# Substitutions in a nanobody designed against a ubiquitin Mut7-C domain-containing protein

The target was a ubiquitin Mut7-C domain-containing protein from Pseudomonadota.

Target sequence, possibly a single domain: MRITFKLFATLTDYLPADARRSNQLSLEVSPDAPISQIIEPFGLPPKLVHLVLVNGKYVEPDKRMSTTLSEGDVLAIWPPIAGG

Starting nanobody, numbered sequentially along the chain: QVQLVESGGGLVQAGDSLRVSCAGSGFAFDNYIMGWFRQAPGKEREFVASIFFGGGTQYADSVRGRFTISRDNAESMMYLQMNSLKPEDTAVYYCAASRKVTTFLSRPSSWDYWGQGTQVTVSS

All structures here were computer models, and every effect on binding was predicted from them rather than measured.

## Step 1: N to M at position 31

Binder N31, in CDR1, hydrogen-bonded to the backbone of target A17 and D18 and rested against D18. With methionine in its place, the design came out behind in the prediction. M31 still touched D18, but both hydrogen bonds were gone, suggesting that this site favored a polar amide over a nonpolar chain.

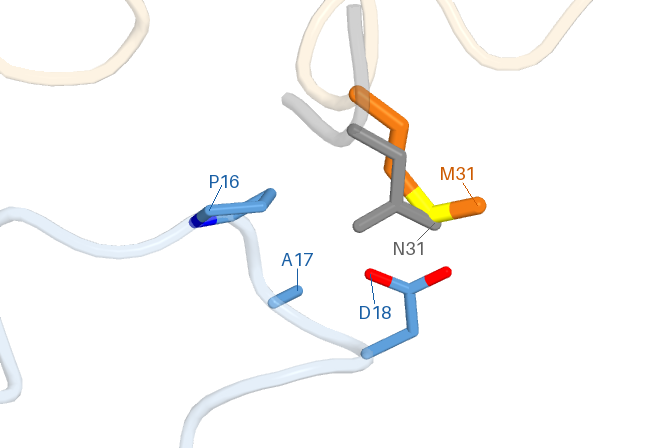
N to M at binder position 31 near target P16, A17 and D18, with the old side chain gray, the new one orange and target residues blue. The close-ups each come from a single predicted structure, whose polar contacts are dashed; the text goes by what most predictions agree on, which may be fewer bonds.

## Step 2: F to W at position 53 and T to Q at position 57

In the binder's CDR2, F53 lay against target L15 and P16, while T57 only grazed target P41. The double substitution was expected to give a stronger binder and became the running best.

W53 kept the old contacts and also reached target L25 and F42, whereas Q57 stayed at the fringe of P41. Elsewhere, binder Q58 gained contact with target E40, and binder T103 with target L27. The larger indole ring plausibly covered more of the hydrophobic patch, although neither substitution was tested alone.

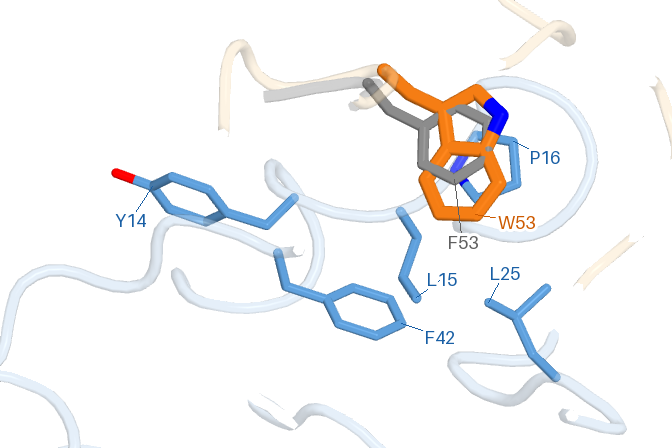
F to W at binder position 53, with target Y14, L15, P16, L25 and F42.

## Step 3: G to N at position 54

Binder G54, in CDR2, made only glancing contact with target D13 and Y14. Asparagine there put the design far behind the running best in the prediction. No reliable bound arrangement emerged. The loop may have needed glycine's small size or its unusual backbone freedom.

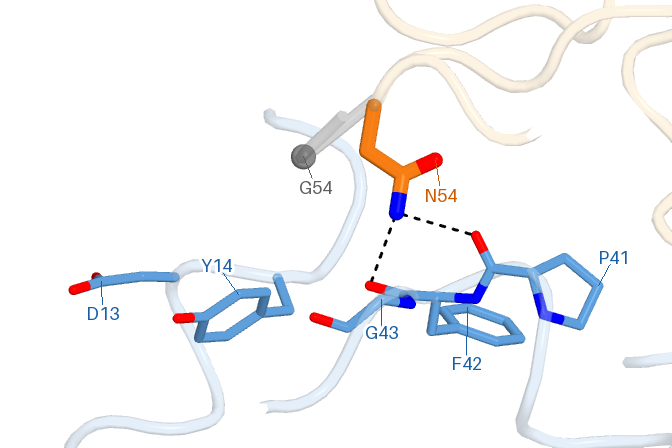
G to N at binder position 54, near target D13, Y14, P41, F42 and G43.

## Step 4: N to Y at position 31

Tyrosine replaced binder N31, the hydrogen-bond partner of the target backbone at A17 and D18. A much weaker binder was predicted. The model could not place this variant with confidence, but a bulky ring would probably struggle to reproduce the short amide's bonds.

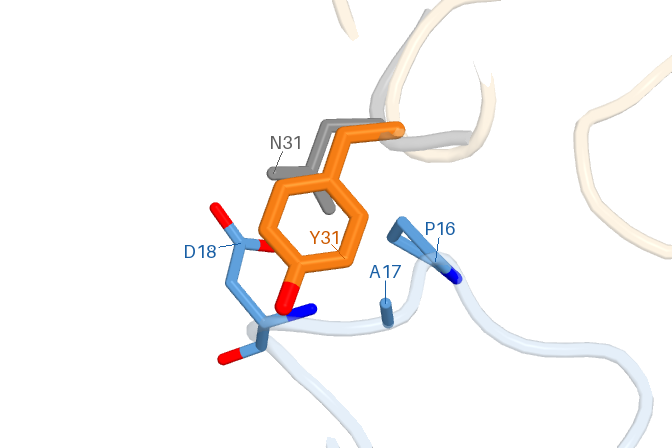
N to Y at binder position 31, overlaid on the earlier design's pose beside target P16, A17 and D18.

## Step 5: N to T at position 31 and F to V at position 52

Binder N31 bonded to the backbone of target A17 and D18, and binder F52, in CDR2, sat against target P41 and F42. Changing both left the design far behind in the prediction, without a dependable model of the complex. Threonine may have lacked asparagine's reach, and valine the ring's broad surface, but their effects could not be separated here.

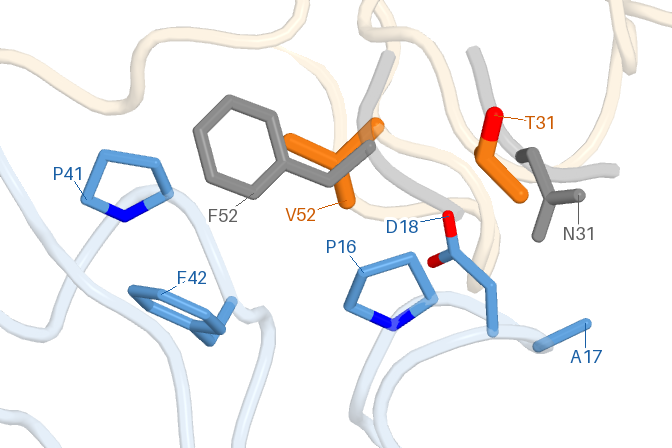
N to T at binder position 31 and F to V at 52, with target P16, A17, D18, P41 and F42.

## Step 6: W to I at position 53

Binder W53 spanned target L15, P16, L25 and F42. The isoleucine variant was expected to bind much more weakly than the running best, and its placement was uncertain. Hydrophobicity alone seemed insufficient, perhaps because a compact, branched side chain could not bridge the patch as a flat indole did.

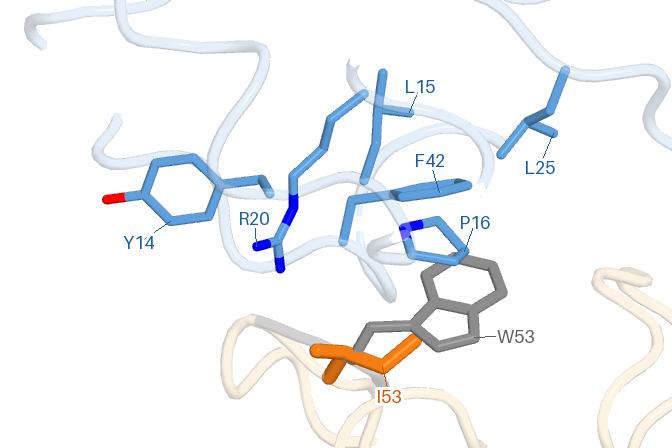
W to I at binder position 53, among target Y14, L15, P16, R20, L25 and F42.

## Step 7: D to L at position 30 and W to E at position 53

Binder D30, in CDR1, touched target A17, while binder W53 covered target L15, P16, L25 and F42. In the prediction, this pair of substitutions fell far behind. There was no trustworthy pose to inspect. Placing a charged glutamate on a nonpolar patch was a likely cost, though the leucine could also have contributed.

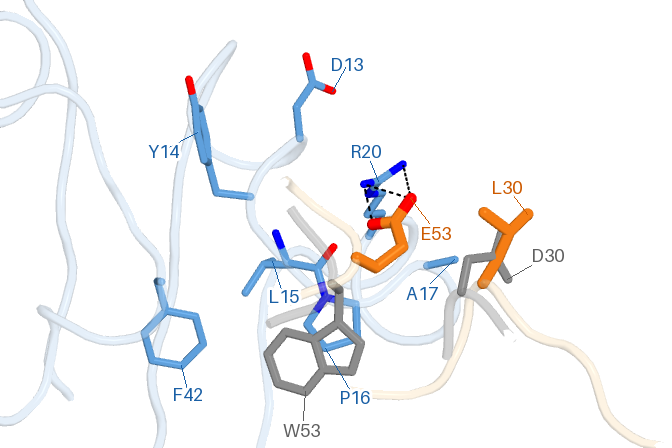
W to E at binder position 53 and D to L at 30, with target residues including L15, P16, A17 and F42.

## Step 8: F to Y at position 52 and W to F at position 53

This step added a hydroxyl to binder F52, which contacted target P41 and F42, and restored phenylalanine in place of W53, which contacted target L15, P16, L25 and F42. The result was expected to be a much weaker binder.

Y52 kept both partners, but F53 touched only P16. In CDR3, binder T102 lost its hydrogen bond to target E28, and binder T103 traded contact with target L27 for contact with V29 and a hydrogen bond to the S30 backbone. Poorer coverage of the hydrophobic patch was a plausible cause, though either substitution could have mattered.

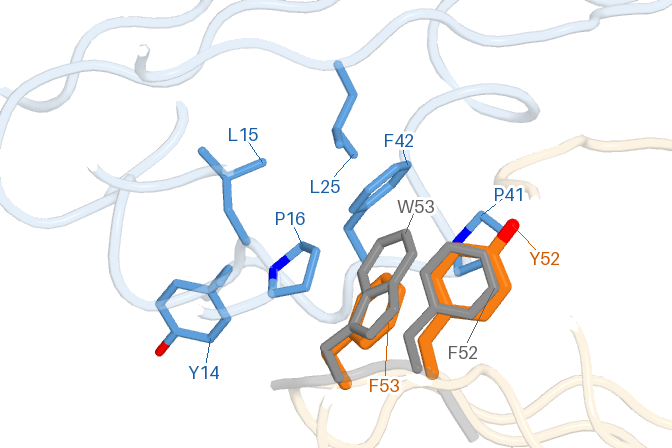
W to F at binder position 53 and F to Y at 52, with target Y14, L15, P16, L25, P41 and F42.

## Step 9: V to G at position 101

Binder V101, in CDR3, lay along target strand residues L25, S26 and L27, and its backbone hydrogen-bonded to target R2 and the backbone of E28. Glycine came out ahead in the prediction and joined W53 and Q57 in the running best.

G101 retained only the backbone bond with E28. Binder N31 gained a further hydrogen bond to target D18, while binder Q58 lost contact with target E40. These mostly reduced contacts did not readily explain the gain. Glycine may have let CDR3 settle against the strand with less strain.

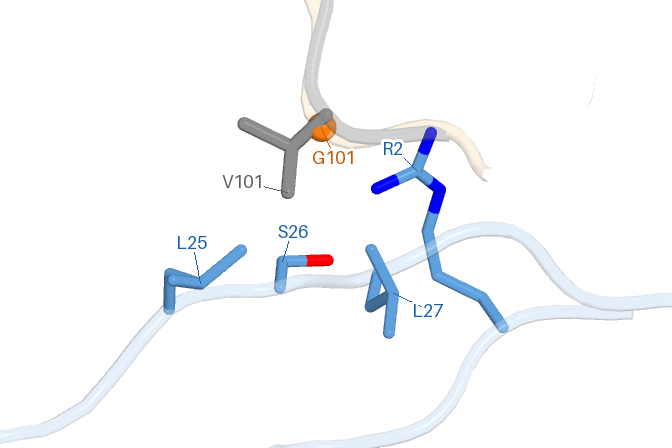
V to G at binder position 101, beside target R2, L25, S26 and L27.

## Step 10: F to V at position 52

Valine replaced binder F52 against target P41 and F42, this time as a lone substitution. The prediction placed it far behind the new running best. V52 still met both residues, but binder D30 no longer nestled against target A17, and binder N31 lost its added bond to target D18. The smaller side chain probably filled the site less well and may have shifted CDR1 indirectly.

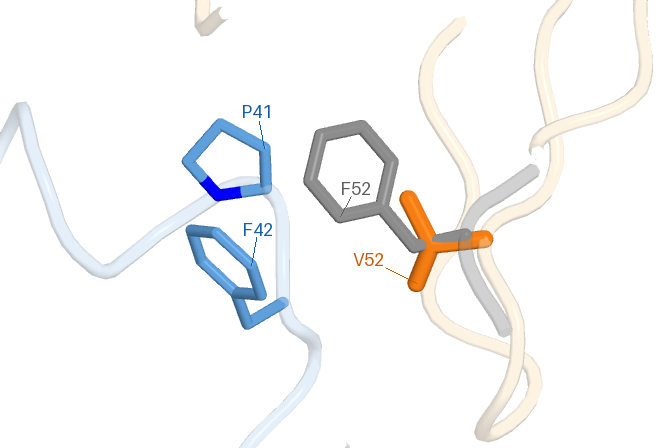
F to V at binder position 52, facing target P41 and F42.

## Step 11: F to Y at position 52

Binder F52, resting on target P41 and F42, was changed to tyrosine with nothing else altered. This variant was expected to be a weaker binder, though the setback was smaller than with valine. Its contacts were unchanged and offered no explanation. One possibility was that the hydroxyl sat poorly in nonpolar surroundings.

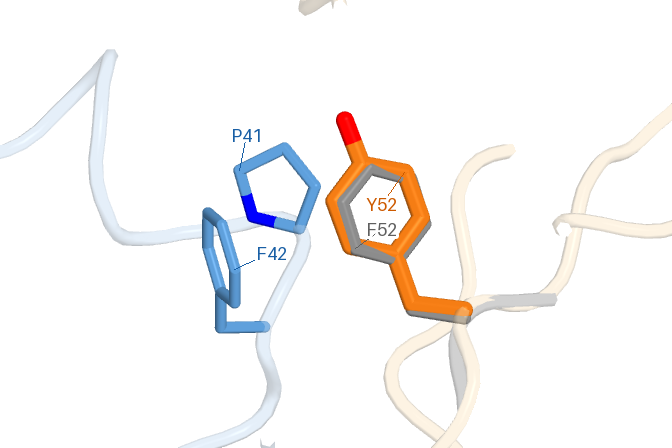
F to Y at binder position 52, next to target P41 and F42.

## Step 12: F to Y at position 52 and T to I at position 102

Binder F52 leaned on target P41 and F42, and binder T102 hydrogen-bonded to target E28. Together the substitutions came out far behind in the prediction, and no convincing complex was found. Since tyrosine alone had cost less, isoleucine probably added to the loss, as it had no hydroxyl to offer E28.

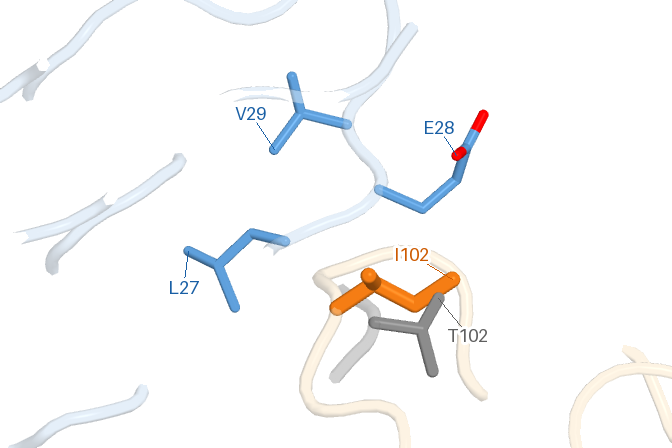
T to I at binder position 102, alongside target L27, E28 and V29.

## Step 13: G to P at position 54

Proline took the place of binder G54, which skimmed target D13 and Y14. Predicted binding was much weaker. P54 made fuller contact with Y14, but binder D30 lost both its backbone hydrogen bond and its packing with target A17. As with asparagine, the loop seemed to tolerate the loss of glycine poorly, whether through crowding or restricted backbone angles.

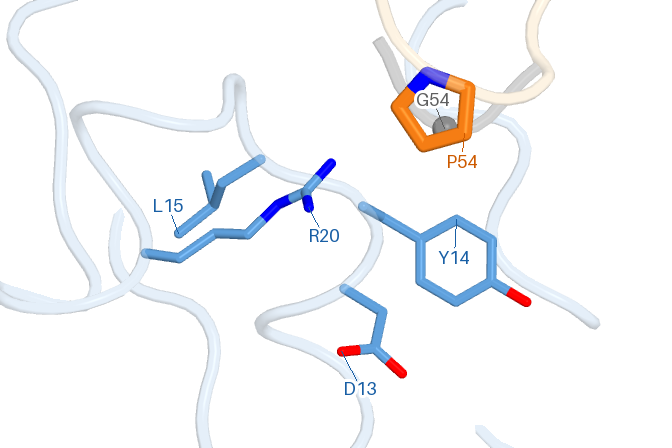
G to P at binder position 54, with target D13, Y14, L15 and R20.

## Step 14: F to G at position 52

This substitution removed the binder ring that lay on target P41 and F42. The design trailed the running best by a wide margin in the prediction, and its bound position remained unresolved. Loss of the nonpolar surface was the likely reason, in keeping with the valine result.

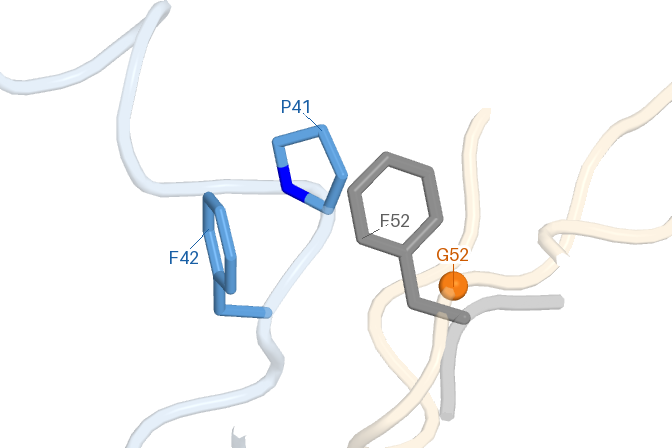
F to G at binder position 52, opposite target P41 and F42.

## Step 15: G to S at position 56

Binder G56, in CDR2, lightly brushed target P41, F42 and G43. With serine there, a much weaker binder was expected. S56 pressed against P41 and hydrogen-bonded to its backbone, but binder Q58 lost contact with P41, and binder D30 lost its backbone bond and packing with target A17. Making room for a side chain may have nudged the nanobody out of position.

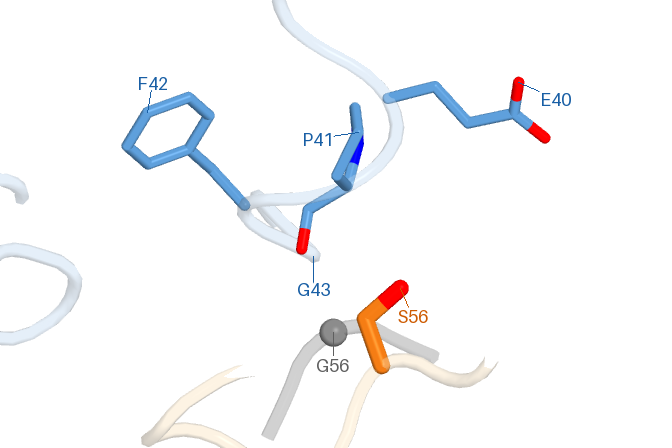
G to S at binder position 56, near target E40, P41, F42 and G43.

## Step 16: G to A at position 56

Alanine added just a methyl group to binder G56, at the edge of target P41, F42 and G43. It also came out far behind in the prediction. A56 contacted P41, and binder D30 again lost both interactions with target A17. This shared pattern suggested that even a small side chain disturbed the fit across the interface.

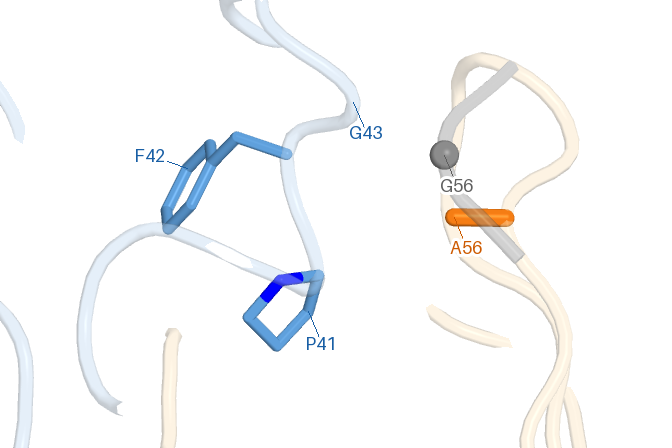
G to A at binder position 56, beside target P41, F42 and G43.

## The overall best design

The best design came from step 9 and carried F to W at position 53, T to Q at position 57 and V to G at position 101. It came out far ahead of the starting nanobody in the prediction, with an interface modelled at moderate confidence.

Final sequence: QVQLVESGGGLVQAGDSLRVSCAGSGFAFDNYIMGWFRQAPGKEREFVASIFWGGGQQYADSVRGRFTISRDNAESMMYLQMNSLKPEDTAVYYCAASRKGTTFLSRPSSWDYWGQGTQVTVSS

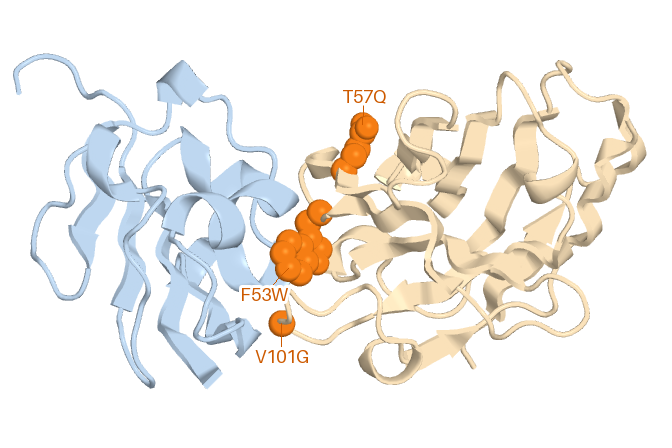
The whole final complex, with the target pale blue, the binder pale orange and the side chains that differ from the start as orange spheres.

## What this target wanted from a binder

The predictions favored aromatic side chains in CDR2: phenylalanine at binder position 52 against target P41 and F42, and tryptophan at 53 across target L15, P16, L25 and F42. Glycine was preferred at nearby binder positions 54 and 56. Any separate benefit from Q57 remained unknown.

Around target A17 and D18, the favored contacts were largely polar. Binder N31 supplied a short hydrogen-bonding amide, supported by the backbone of binder D30 and a salt bridge from binder R99 to D18.

Along the target strand, the predictions favored glycine over valine at binder position 101, and probably a hydroxyl at 102 for target E28. Binder G101 and T103 paired with the E28 backbone, and binder F104 covered target E28, V29 and S30. R99, T103 and F104 were never varied.

The predictions argued against smaller or more polar residues at binder positions 52 and 53, bulky or nonpolar replacements at 31, and added side chains at 54 or 56, where new local contacts came with losses elsewhere in the interface.